Substitutions in a nanobody against a Frankia putative phosphatase

The target is a putative phosphatase from Frankia, possibly one domain of the full protein. The site is a surface of helices and loops that mixes charged and hydrophobic side chains.

Target sequence: MTSAVAESGGARTPAAVLFDMDGLLVDTERLWTRAQEDLAAHLGGVFTPEIKAALMGRGPDTALHLMLSLLGVDGSRFDEAARFVMGRIVELFAAPGAIVARPGAVDLLDALAAQGVPLALVSSSARVLMDHVLGAVGAARFQVSVAGDEVVHGKPDPEPYLRASRLLAAPPARCVVLEDSASGATAGLAAGCVTVLVPSTPRPPDVPADAVVPSLADVTPAWLAALVDRRTPREG

Starting nanobody: QVQLQESGGGLVQAGGSLRLSCVASGRTLSDELMVWFRQAPGKERKFVAAIIGSLLVYAESVKGRFTISRDNAKNTVHLQMNSLKPEDTAVYYCHSDDTDTELEYWGKGTQVTVSS

Numbering runs sequentially along each chain rather than by an antibody scheme. All structures here are modeled, so every effect on binding is a prediction and not a measurement.

At the start, the binder's CDR3 forms salt bridges from Asp97 to target Arg58 and from Asp100 to target Arg203. Binder Leu33, Phe47, Leu55 and Val57 cover the target's Arg58, Thr62, His65, Leu66, Ser69 and Leu70.

The first mutant is Thr101→Lys, in CDR3, where the threonine only grazes target Ala182, Ser183 and Asp206. Here's what the substitution does to this binder: it raises predicted affinity, and the mutant becomes the current lead. The lysine merely brushes target Ala182, while distant binder Glu60 gains a hydrogen bond to the backbone of target Ser76. Attraction toward the acidic Asp206 is plausible, but no salt bridge appears.

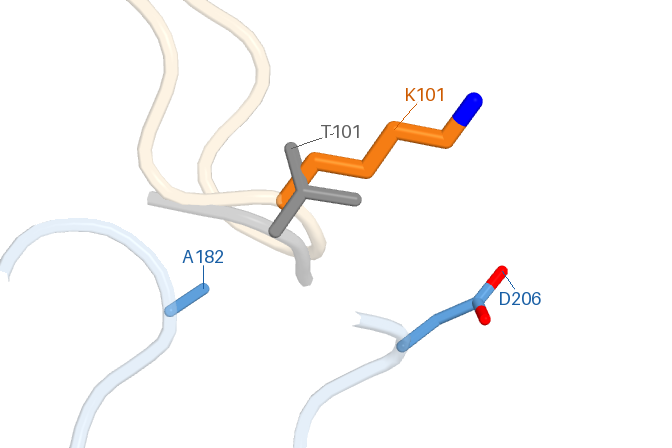
Thr101→Lys near target Ala182 and Asp206, with the old side chain gray, the new one orange and target residues blue. Throughout, dashed lines are the polar contacts of just the one model drawn; the text goes by what most predictions agree on, which may be fewer bonds.

Next comes Leu103→Ile, at a CDR3 position with no persistent target contact in the current lead. Predicted consequence: weakened binding, so leucine stays. Isoleucine finds no lasting partner either, and the contacts do not explain the loss.

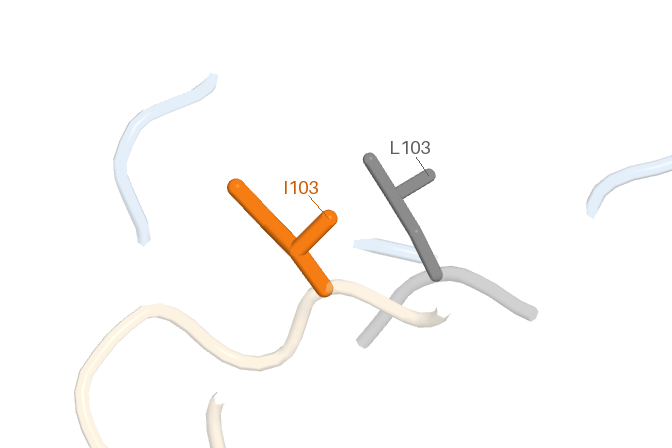
Leu103→Ile, with no target residue close enough to draw.

Glu102→Gly and Glu104→Asp arrive together in CDR3. Glu102 rests against target Ser181 and Ala182 and hydrogen-bonds to the backbone of Ala182 and Ser183, while Glu104 has no regular partner. Note: the pair is expected to strengthen the complex greatly, and both enter the current lead. Gly102 makes only faint contacts and Asp104 meets target Pro156. The backbone of binder Asp100 now hydrogen-bonds to that of target Asp206, and binder Lys101 lies against Asp206 while its backbone bonds to target Thr186. A flexible glycine may let the loop settle closer, though neither substitution is tested alone.

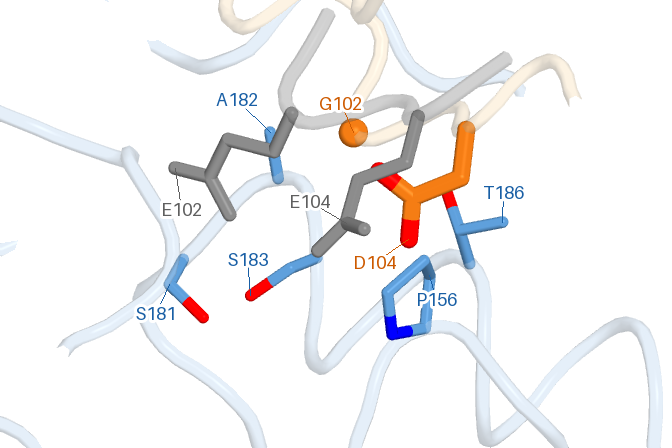
Glu102→Gly and Glu104→Asp with target Pro156, Ser181, Ala182, Ser183 and Thr186.

Thr99→Arg is now combined with Leu103→Ile. In CDR3, Thr99 sits against target Gly57 and Arg58, and Leu103 skims target Thr186. Here's what the pair does in the model: it raises affinity, and both are carried forward. Arg99 keeps the threonine's contacts and hydrogen-bonds to the backbone of target Ala53 and Met56, which may offset the like charge of Arg58 nearby. Ile103 stays peripheral, and binder Leu55 gains contact with target Ser69. The gain cannot be assigned to either substitution alone.

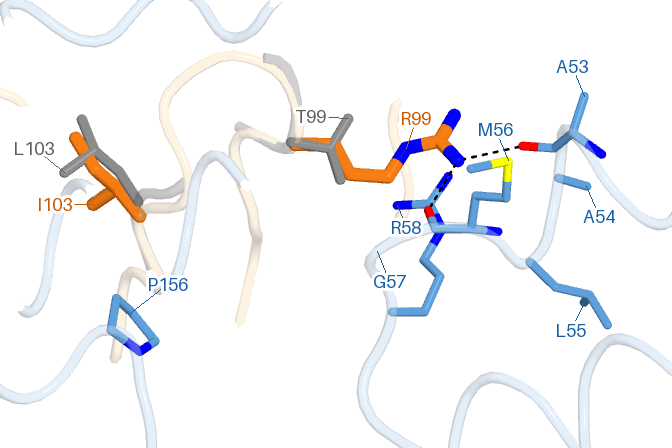
Thr99→Arg and Leu103→Ile with target Ala53 through Arg58 and Pro156.

Asp100→Ser replaces the binder residue that pairs with target Arg203 and bonds through its backbone to target Asp206. Computed consequence: essentially preserved binding, with no change of lead. Serine loses the salt bridge but keeps the backbone bond, suggesting that this charge pair contributes little net benefit.

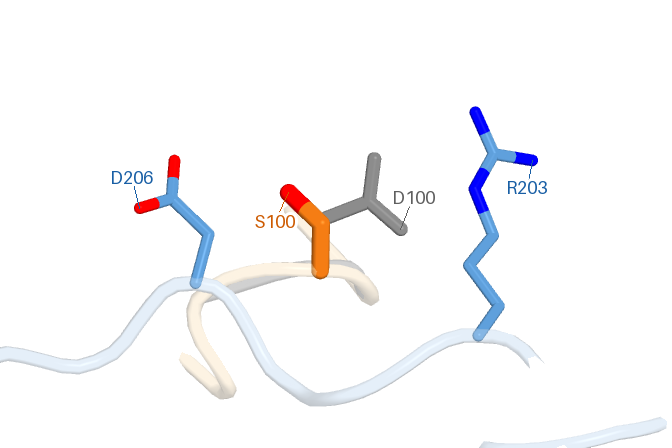
Asp100→Ser beside target Arg203 and Asp206.

Arg99→Val comes with Lys101→Leu. Arg99 bonds to the backbone of target Ala53 and Met56, and Lys101 engages target Thr186 and Asp206. Note: this mutant is expected to weaken the complex, and it is set aside. Valine still meets target Gly57 and Arg58 but cannot make arginine's hydrogen bonds. Leucine keeps the lysine's contacts but offers no positive charge to Asp206. Either loss could contribute.

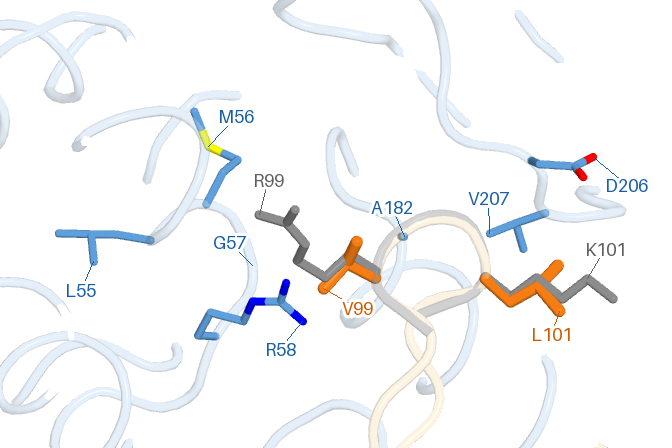
Arg99→Val and Lys101→Leu with target Leu55 through Arg58, Ala182, Asp206 and Val207.

Val35→Thr, in CDR1, is paired with Lys101→Tyr. Val35 lightly touches target Thr62, and Lys101 lies against target Asp206. Here's what these substitutions do: they lower predicted affinity sharply, and neither is kept. Both new residues retain the old contacts, which leaves the drop unexplained. A polar group at 35 might disturb the nanobody's own packing, or a bulky, uncharged ring might suit Asp206 poorly.

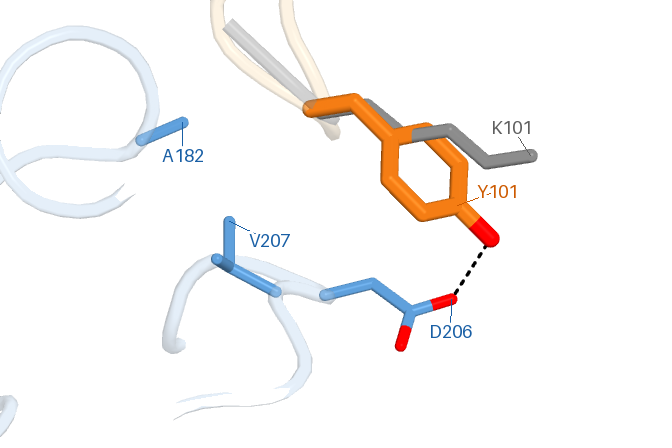
Lys101→Tyr near target Ala182, Asp206 and Val207.

Arg99→Leu changes only the residue that bonds to target Ala53 and Met56 and lies along Gly57 and Arg58. Modeled consequence: binding about the same, and the current lead stands. Leucine keeps the contact with Gly57 and Arg58 without the hydrogen bonds, and binder Leu55 leaves target Ser69. Those lost interactions seem dispensable here, perhaps because leucine fills the space while relieving repulsion from Arg58.

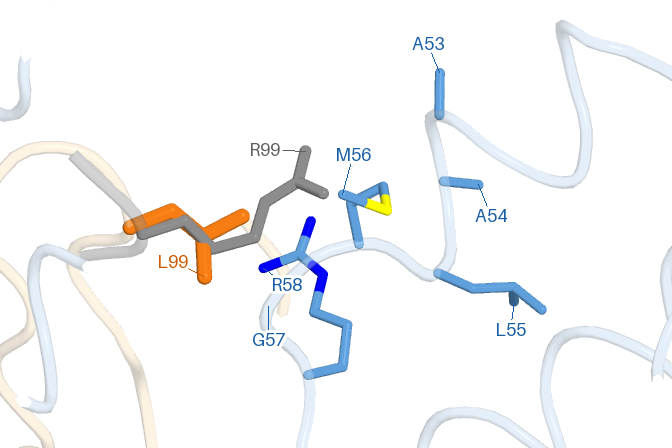
Arg99→Leu alongside target Ala53 through Arg58.

Arg99→Phe and Asp100→Gln alter neighbors that respectively contact the target loop around Arg58 and pair with target Arg203. Note: together they are expected to weaken the complex severely, so both are dropped. Phe99 meets target Met56 and Gly57 but no longer Arg58. Gln100 keeps the backbone bond to target Asp206 and touches Arg203 without a salt bridge. Since each charge can be removed singly at little predicted cost, the new shapes or the combined losses may be responsible.

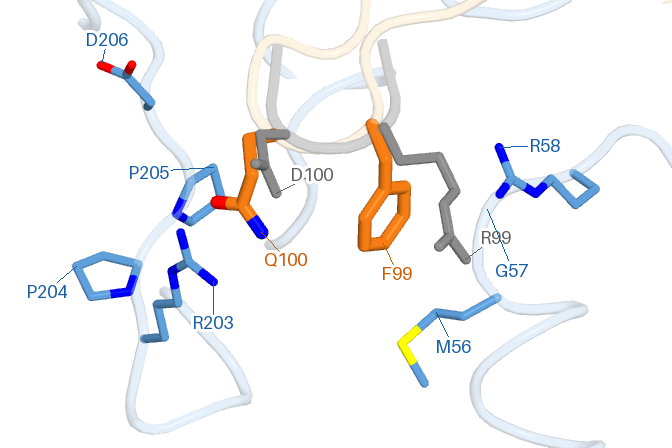
Arg99→Phe and Asp100→Gln with target Met56 through Arg58 and Arg203 through Asp206.

Ile52→Gln, in CDR2, accompanies Lys101→Leu. Ile52 grazes target Arg58 and Leu66, while Lys101 contacts target Thr186 and Asp206. Here's what the combination does: it greatly lowers computed affinity, and the current lead is retained. Gln52 loses the light contact with Leu66, Leu101 keeps the lysine's contacts, and binder Lys63 loses a salt bridge to target Asp74. The drop exceeds that of the earlier Leu101 mutant, hinting that position 52 prefers a hydrophobic residue, though nothing isolates it.

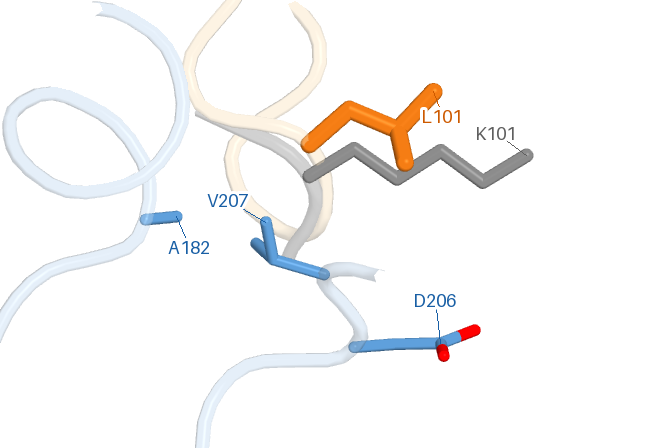
Lys101→Leu near target Ala182, Asp206 and Val207.

Ile103→Met changes a side chain that just reaches target Pro156 and Thr186. Predicted consequence: roughly preserved binding, and isoleucine stays. Methionine is equally peripheral, which may explain the tolerance. Elsewhere, binder Lys101 gains a salt bridge to target Asp206 and binder Leu55 loses target Ser69.

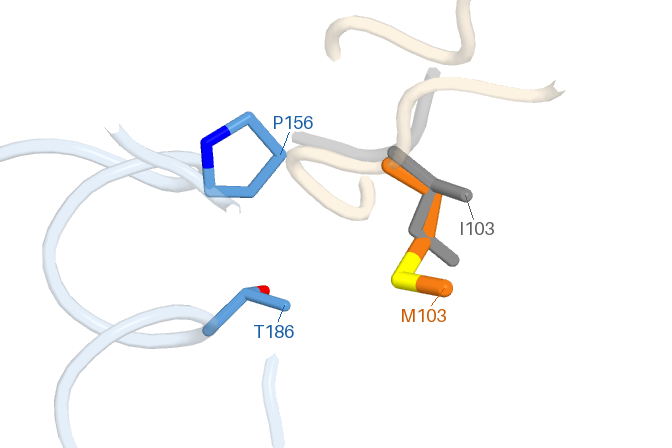
Ile103→Met beside target Pro156 and Thr186.

Arg99→Thr is combined with Gly102→Arg. Arg99 reaches target Ala53, Met56, Gly57 and Arg58, and Gly102 skims target Pro156, Ala182, Ser183 and Thr186. Note: this pair is expected to weaken the complex greatly and is not adopted. Thr99 retains only Arg58, and Arg102 meets target Thr201. The backbone bonds to target Asp206 and Thr186 disappear, as does the contact of binder Asp104 with Pro156. All of these appeared when Gly102 and Asp104 came in, supporting the idea that a long side chain at 102 unseats the loop.

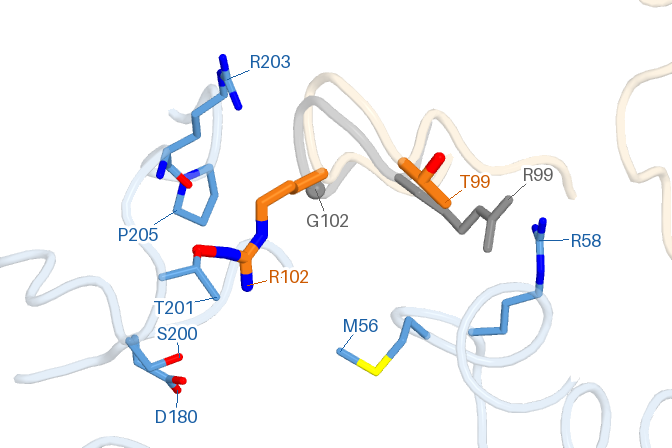
Arg99→Thr and Gly102→Arg, with the old binder laid onto the new pose, near target Met56, Arg58, Thr201 and Arg203.

Ala59→Tyr, in CDR2, comes with Asp104→Leu. Ala59 brushes target His65, and Asp104 rests on target Pro156. Here's what they do to this binder: they lower modeled affinity steeply, and both are discarded. Tyr59 makes fuller contact with His65, Leu104 keeps Pro156, and binder Lys101 gains a salt bridge to target Asp206. However, binder Leu55 loses target Ser69 and binder Glu60 loses its bond to target Ser76. The ring may shift that side of the interface, or position 104 may need a polar residue.

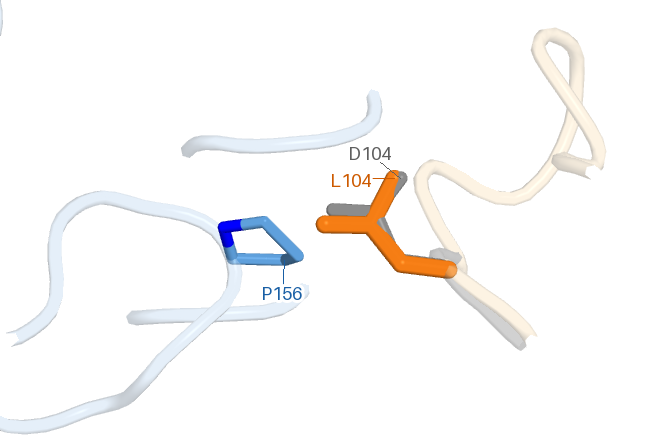
Asp104→Leu beside target Pro156.

Asp97→Gln replaces the CDR3 carboxylate that pairs with target Arg58. Expected consequence: much weaker binding, so aspartate stays. Glutamine hydrogen-bonds to the backbone of target Gly57 instead, and binder Arg99 loses its contact with that glycine. A neutral hydrogen bond apparently cannot stand in for this salt bridge.

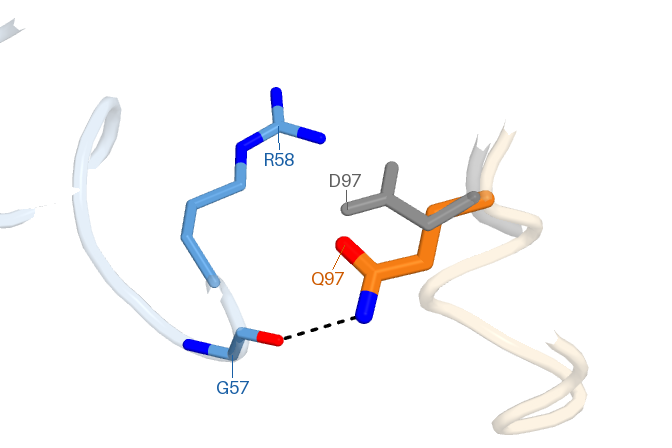
Asp97→Gln beside target Gly57 and Arg58.

Asp100→Asn and Lys101→Gly change the binder residues that face target Arg203, Asp206 and Thr186. Note: the mutant is expected to weaken the complex greatly, and the current lead holds. Both backbone bonds survive, but the Arg203 salt bridge and the lysine's contact with Asp206 are gone, along with the bridge from binder Lys63 to target Asp74. Because serine is tolerated at 100, the missing lysine or an overly mobile run of glycines is a reasonable but unproven suspect.

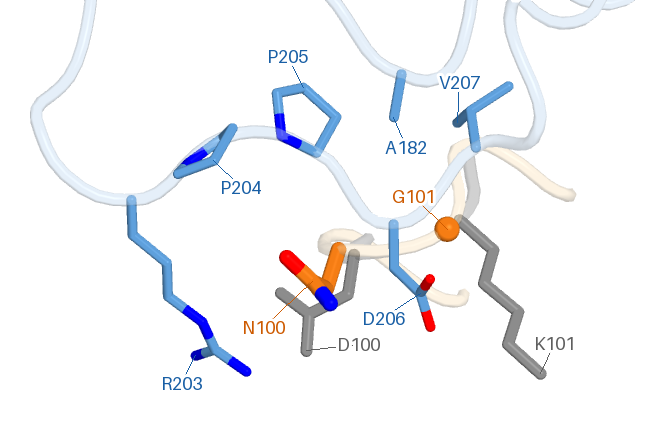
Asp100→Asn and Lys101→Gly with target Ala182 and Arg203 through Val207.

The best design overall carries Thr99→Arg, Thr101→Lys, Glu102→Gly, Leu103→Ile and Glu104→Asp. It is predicted to bind far better than the start, and its interface is modeled with confidence.

Final sequence: QVQLQESGGGLVQAGGSLRLSCVASGRTLSDELMVWFRQAPGKERKFVAAIIGSLLVYAESVKGRFTISRDNAKNTVHLQMNSLKPEDTAVYYCHSDDRDKGIDYWGKGTQVTVSS

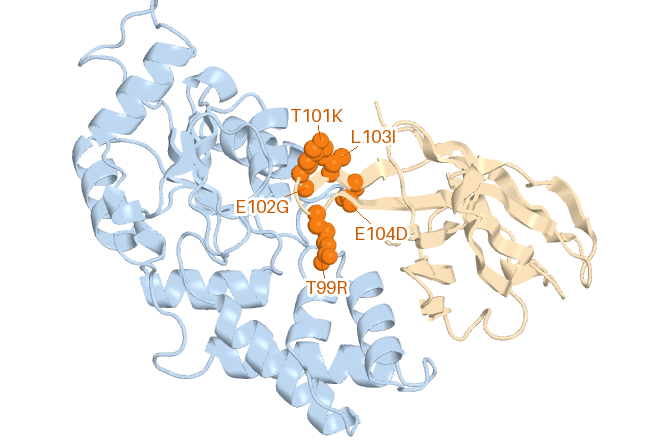
The final complex, with the target pale blue, the binder pale orange and side chains that differ from the start as orange spheres.

For this target, the predictions favor a CDR3 that holds target Arg58 with an aspartate at binder position 97 and lays its backbone against target Asp206 and Thr186. They favor lysine at 101, and glycine at 102 together with aspartate at 104. Position 99 accepts arginine or leucine against target Gly57 and Arg58, position 100 accepts aspartate or serine, and position 103 accepts isoleucine or methionine. Binder Leu33, Phe47, Leu55 and Val57 supply hydrophobic contact, and Glu60 and Lys63 polar contact, although none of these is varied.

The predictions argue most directly against replacing Asp97 with neutral glutamine. From paired substitutions, and so less certainly, they also disfavor removing Lys101, a long side chain at 102, an aromatic ring at 99, polar residues at 35 or 52, and tyrosine at 59 combined with leucine at 104.